# Minibinder design review: CHASE3 domain-containing protein

The target is a CHASE3 domain-containing protein from Crocosphaera watsonii, or possibly one domain of it.

Target sequence: MWNNLKLRQKILTGYSVPMVIFLLTAIYGASAVRKVRQTFNEIERVKTVLETSHDMELASSGMIRSARGFVATKDMAFVDEYSLEKEKFENALSFLQGENGVKVEEQKQRLKAIGDINHKYEKLAERMIALVQQGKNCRSGTNY

Starting binder: SEAEAIAAAALKVAERIDPDGPDSLEDAFPDEPEVWYVLRLAIRVFILNTRELLKSLEPPPDQ

In silico complex, binder last:
């Protein structure tokens, strides 16, 4: 009677320990798969951020080129192109600041600085365009 | 790093460019090439840091 009790305790302990280890290993494996999936999703998001950043860079170049083209030629087609490039820049910036964009706080601060600098450029460029349309001279960006 | 130094310089230049518009024509047109240069640098720094982040997330090439 009491021999059976000691044998039962040994058998129960012997089966319980391997079962617990196996279960913990399975939980760890499922956790690892989930982390790999999360890493792939993060890589794809950062790739999109990088692509959108290049679009923003191209739009910034288009804005300055169009503004200068208008000042040089007074062709209103350049004002239309400036507006298009400005919209492209602002759309790219909005995406980068949004939910699917930048997550790192340091990069968010850089992006805010980009927005602030661009806002100052837009004010200067648009004032120059307006003064040229009214026939006034402009001094900004020209070497005398 | 160099990227951080460029970002800090760009922010300092942006702070000196006051959008509280001067009322005169001469004050309305500060050096536009410098503002554009600062904007380009700030974007390049952002792109460089984004590339570094992507590199840190991707496994290294098989060697």

All structures and binding effects here are computed predictions, not experimental findings.

## 1. L to F at position 53

This variant is predicted to bind about as strongly as the starting design, which remains the incumbent. Binder L53, in the second helix, packs against target V46, and phenylalanine does the same, while binder L57 loses its contact with target I43. The larger ring finds no new partner, so extra hydrophobic surface seems to offer little here.

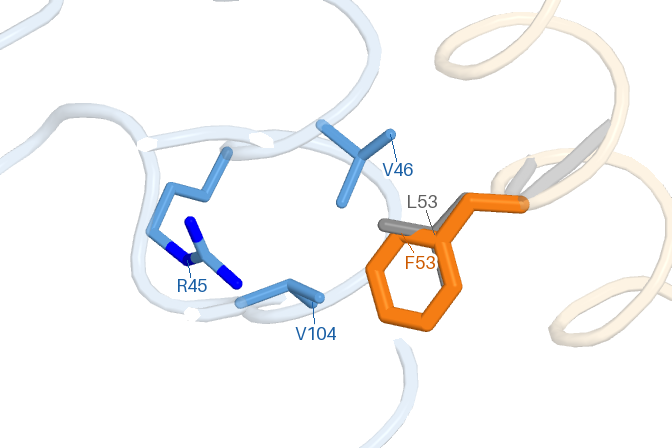
L to F at position 53 near target R45, V46 and V104, with the old side chain gray, the new one orange and target residues blue. Dashes in these pictures mark polar contacts in a single prediction; the text goes by what most predictions agree on, which may be fewer bonds.

## 2. F to V at position 46

With this substitution, the modelled complex appears less stable than the incumbent. Binder F46, in the second helix, nestles among target V49, S53, V102, Q107, L111 and I114 and makes a backbone hydrogen bond to Q107. Valine reaches only R110 and L111. The binder shifts, picking up other contacts but losing the hydrogen bond from its T50 to target Q107. Valine is probably too small for this largely hydrophobic pocket.

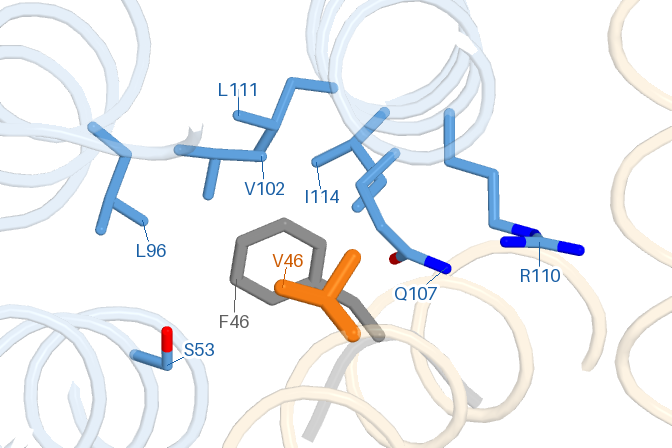
F to V at position 46, with target residues including V102, Q107, R110, L111 and I114.

## 3. F to M at position 29

Association with the target is predicted to be favored, and this variant becomes the incumbent. Binder F29, early in the second helix, rests on target M128, which methionine only grazes. The gains lie nearby: binder P22 makes a backbone hydrogen bond to target R127, binder D23 forms a salt bridge with that arginine, and binder L25 reaches target V132. A slimmer, flexible side chain may let the preceding loop settle against the target.

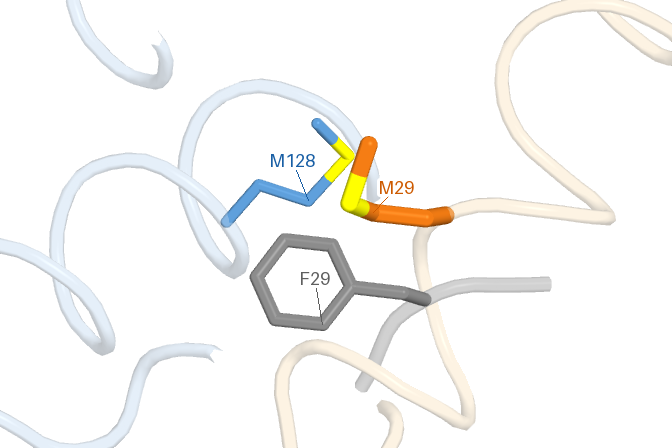
F to M at position 29 beside target M128, with the old binder laid onto the new pose.

## 4. E to I at position 4

This variant is predicted to be a far weaker binder than the incumbent. Binder E4, in the first helix, has no lasting contact with the target at this stage, yet with isoleucine the binder cannot be placed reliably. The contacts do not explain this, though trading a charge for a branched hydrophobic group might disturb the binder's own helix.

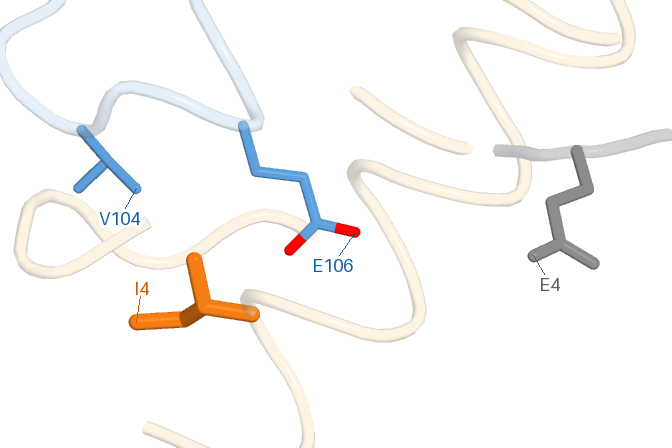
E to I at position 4 near target V104 and E106, with the variant laid onto the earlier design's pose.

## 5. P to A at position 19

The substitution is predicted to hurt binding. Binder P19, in the loop between the helices, only brushes target K123, and alanine makes no persistent contact. Binder V45 gains a contact with target R110, but the bonds from binder P22 and D23 to target R127 disappear, as does the packing of binder A28 on target M128. Proline restricts the backbone, so it may be holding the loop in shape for its neighbors.

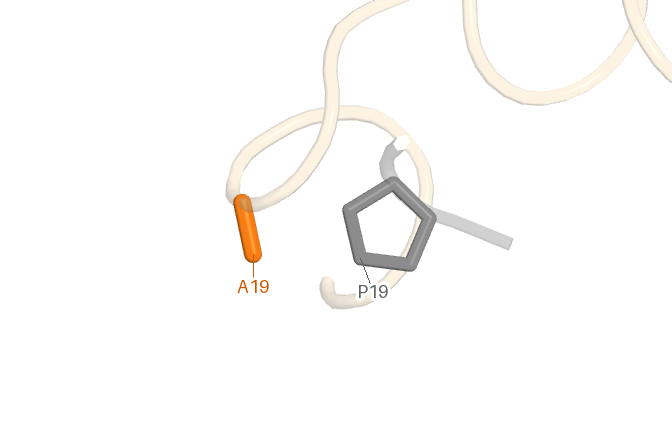
P to A at position 19, with the old binder laid onto the new pose and no target residue close enough to draw.

## 6. V to A at position 38

This variant is predicted to bind more strongly and takes over as the incumbent, carrying M29 with it. Binder V38, in the second helix, packs against target I117, whereas alanine scarcely reaches it. Binder E32 also loses contact with target L124, so the contact changes do not account for the gain. Alanine favors a helix more than valine does, and its smaller size may let the binder seat more comfortably.

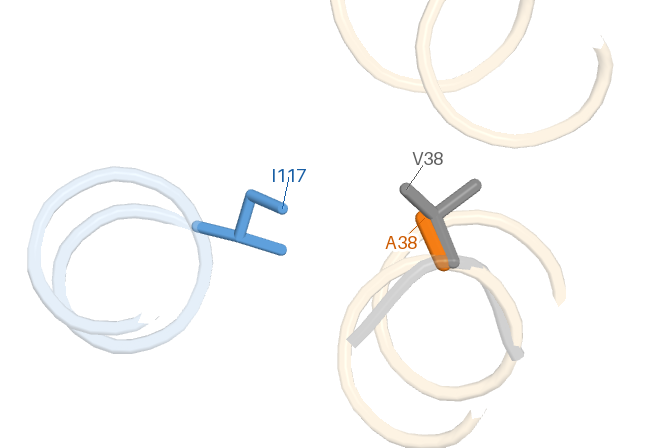
V to A at position 38 beside target I117.

## 7. R to Q at position 40

The modelled complex carrying this substitution appears far less stable than the incumbent. Binder R40, in the second helix, holds no consistent contact with the target, but glutamine leaves the binder without a dependable docking position. No direct interaction explains the loss. The positive charge may support the fold of this rather acidic binder.

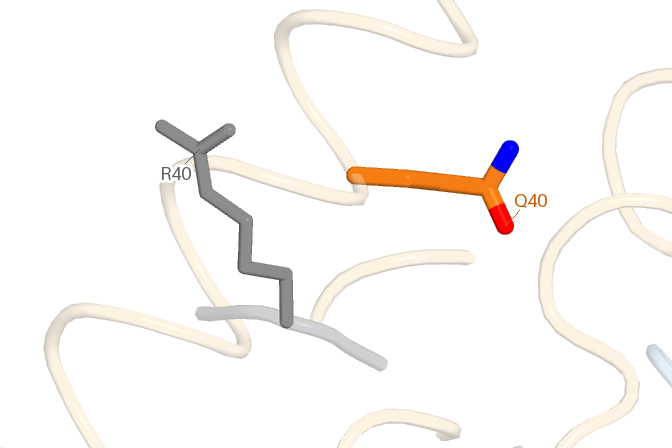
R to Q at position 40, with the variant laid onto the earlier design's pose and no target residue close enough to draw.

## 8. A to V at position 28

Predicted association is disfavored relative to the incumbent. Binder A28, early in the second helix, lies against target M128. Valine keeps that contact and adds L124 and R127, while binder M29 and L39 gain packing on target V71 and I114, respectively. However, binder E26 loses its hydrogen bond, salt bridge and packing with target R139. Added bulk probably nudges this end of the helix away from the target's loop.

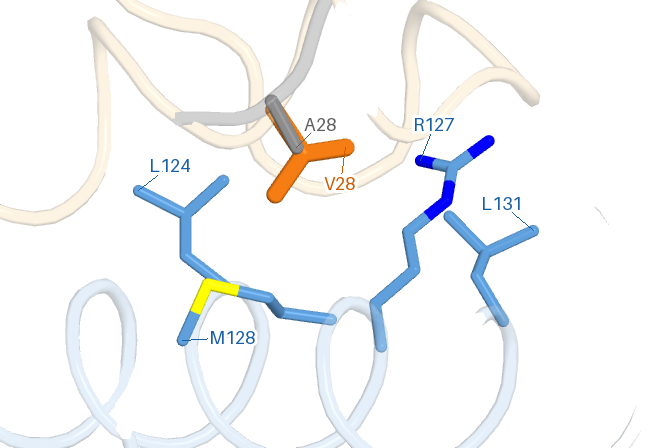
A to V at position 28, with target L124, R127, M128 and L131.

## 9. L to M at position 25

This variant is expected to be a weaker binder than the incumbent. At the start of the second helix, binder L25 packs against target V71, M128, V132 and N137, and its backbone hydrogen-bonds to that of K136. Methionine keeps M128 and V132 and adds L131, but gives up the rest. Binder S24 and E26 also lose contacts along target N137 to R139. Leucine's branched shape appears to align the binder with that loop.

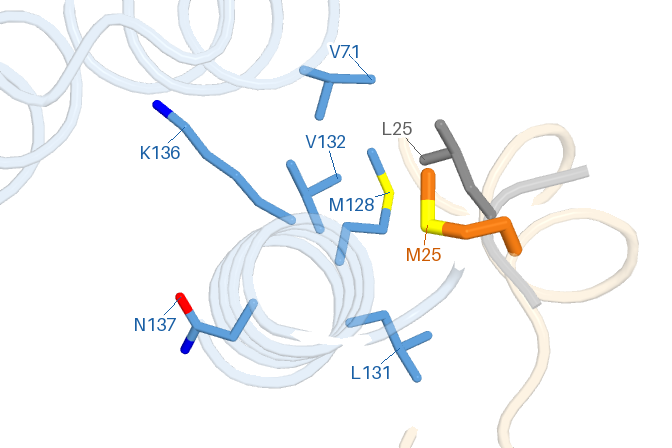
L to M at position 25, with target V71, M128, L131, V132, K136 and N137.

## 10. P to I at position 19

The substitution is predicted to weaken binding. In the present incumbent, binder P19 packs against target K120, K123 and L124, and isoleucine touches the same residues. Yet the backbone hydrogen bonds from binder A14, E15 and I17 to target K120 are lost. This suggests that hydrophobic contact cannot replace the loop geometry that proline sets.

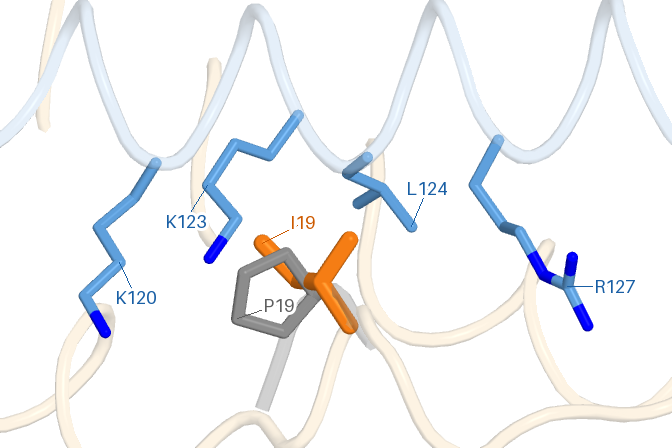
P to I at position 19, with target K120, K123, L124 and R127.

## 11. E to N at position 52

This variant is predicted to bind about as strongly as the incumbent, which stays in place. Neither glutamate nor asparagine at this position in the binder's second helix engages the target persistently. The side chain probably faces solvent, where either polar group can serve.

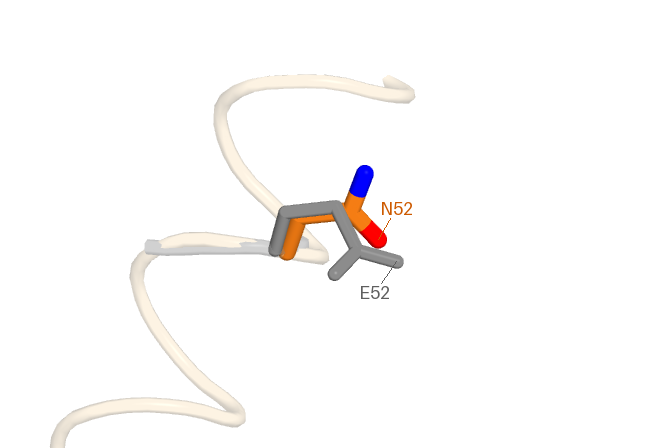
E to N at position 52, with no target residue close enough to draw.

## 12. A to I at position 28

In the prediction, this complex appears less stable than the incumbent. Isoleucine trades alanine's contact with target M128 for L124 and R127. Despite gains elsewhere, binder S24 leaves target C138, and binder L25 loses both its packing on target V71 and its backbone bond to K136. As with valine, a larger side chain seems to loosen the hold on the target's loop.

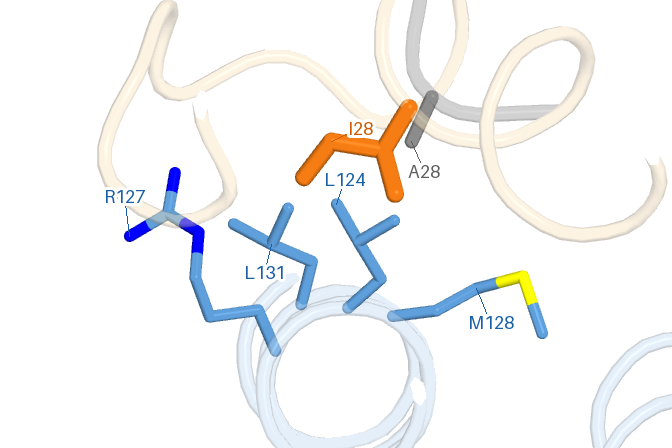
A to I at position 28, with target L124, R127, M128 and L131.

## 13. F to L at position 46

Association is computed to be disfavored relative to the incumbent. Leucine keeps phenylalanine's packing on target Q107, L111 and I114, but loses V49, S53, V102 and the backbone bond to Q107. Together with the valine result, this suggests that the pocket needs the breadth of the aromatic ring as well as its hydrophobicity.

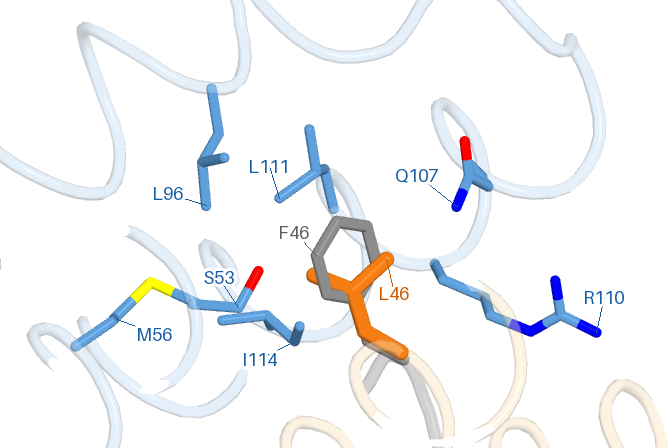
F to L at position 46, with target residues including S53, Q107, L111 and I114.

## 14. A to K at position 28

This variant is predicted to be a far weaker binder than the incumbent. Lysine loses alanine's contact with target M128 and finds no stable replacement. The bonds from binder P22 and D23 to target R127 break, as does that from binder E15 to target K120. Size is again a likely problem, perhaps compounded by a positive charge near target R127.

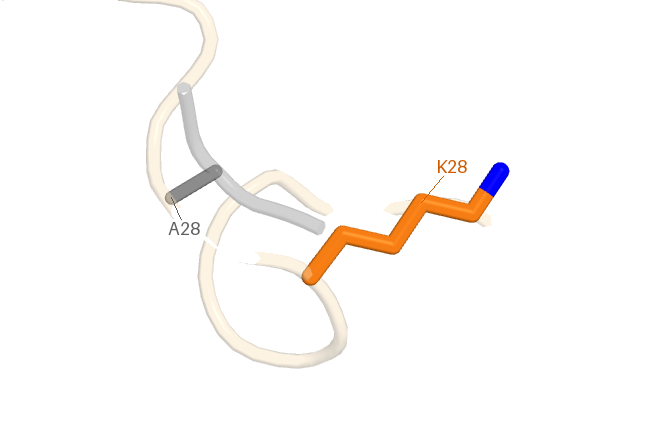
A to K at position 28, with the old binder laid onto the new pose and no target residue close enough to draw.

## 15. P to A at position 19

Repeated on the incumbent that now carries A38, this substitution is predicted to hurt binding severely. Alanine keeps none of proline's packing on target K120, K123 and L124, and the binder shifts. Its first helix loses the E4 salt bridge to target R110, the L11 contact with target I117 and the A14 backbone bond to target K120. The penalty may be larger now because proline is more closely engaged.

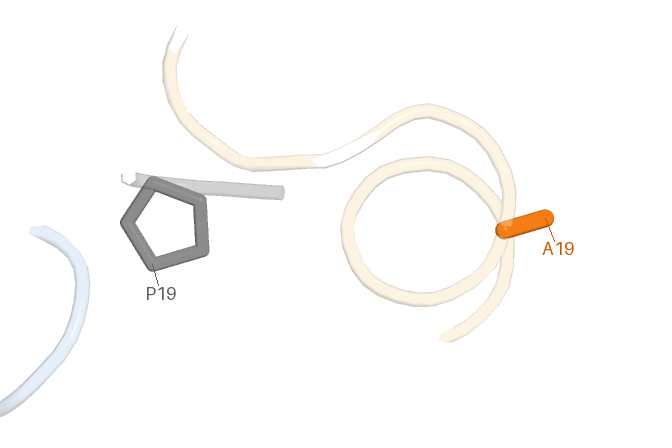
P to A at position 19, with the old binder laid onto the new pose and no target residue close enough to draw.

## 16. E to W at position 32

This variant is predicted to bind far less strongly than the incumbent. Binder E32, in the second helix, packs against target I64, Y121 and M128, forms a salt bridge with R68 and hydrogen-bonds to Y121. Tryptophan extends the packing to A67, R68, V71 and L124 but makes neither polar bond. Binder P19 and E26 also lose packing on target K120 and R139, respectively. Broader contact apparently cannot compensate for a well-paired carboxylate.

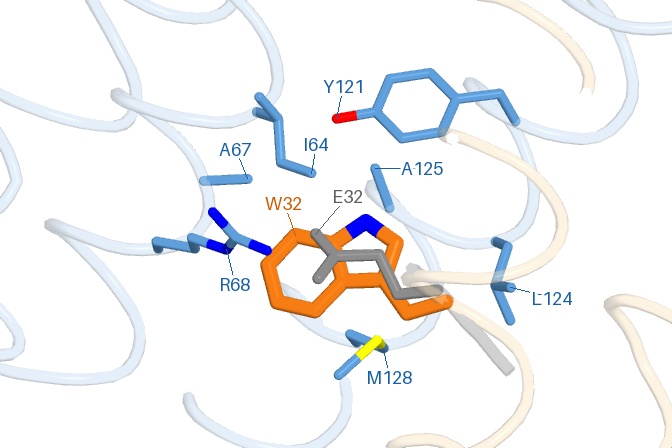
E to W at position 32, with target residues including I64, A67, R68, Y121 and M128.

## 17. P to W at position 19

The modelled complex with this substitution appears less stable than the incumbent. Of proline's target partners, K120, K123 and L124, tryptophan keeps only K123. Some packing is gained elsewhere, but binder A14, E15 and I17 again lose their backbone bonds to target K120. Small, branched and aromatic replacements all fall short, which points to proline's backbone constraint.

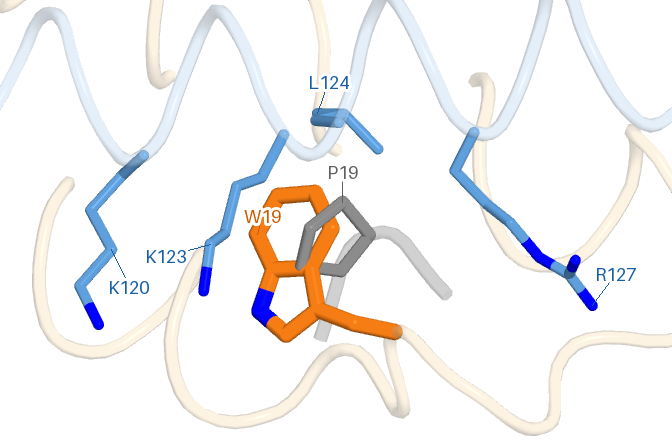
P to W at position 19 near target K120, K123, L124 and R127, with the old binder laid onto the new pose.

## The final design and what the predictions favor

The best design is variant 6, combining F to M at position 29 with V to A at position 38. It is predicted to bind far more strongly than the starting design, with a confidently modelled interface.

Final binder: SEAEAIAAAALKVAERIDPDGPDSLEDAMPDEPEVWYALRLAIRVFILNTRELLKSLEPPPDQ

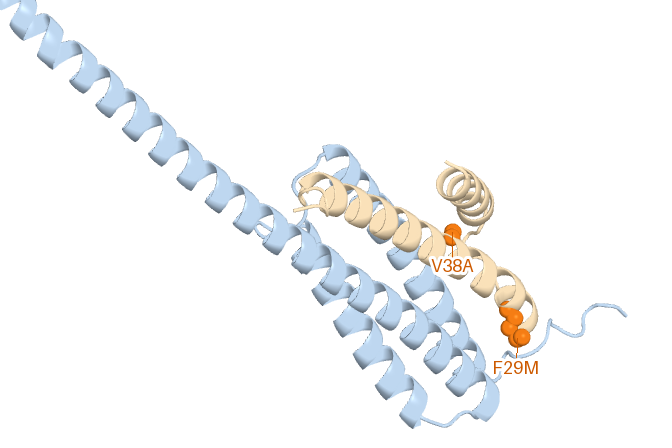
The whole final complex, with the target pale blue, the binder pale orange and side chains that differ from the start as orange spheres.

The predictions favor a long helix laid against the target's helices. Binder position 46 does best with phenylalanine in the pocket around target V49, V102, L111 and I114, position 32 with glutamate paired to target R68 and Y121, and position 25 with leucine beside target V71, M128 and V132. Binder W36, L39, I43, I47, L54 and L57 extend the hydrophobic face, although none was varied.

Around the binder's loop, the predictions favor proline at position 19, backbone bonds to target K120, and acidic residues facing target K123, R127 and R139. Alanine is preferred at binder positions 28 and 38, and methionine over phenylalanine at 29. Positions 52 and 53 tolerate the substitutions tried.

The models argue against shrinking binder F46, replacing P19, enlarging A28 or trading the polar bonds of E32 for bulk. They also favor keeping binder E4 and R40, whose replacement is costly even without an evident target contact to lose.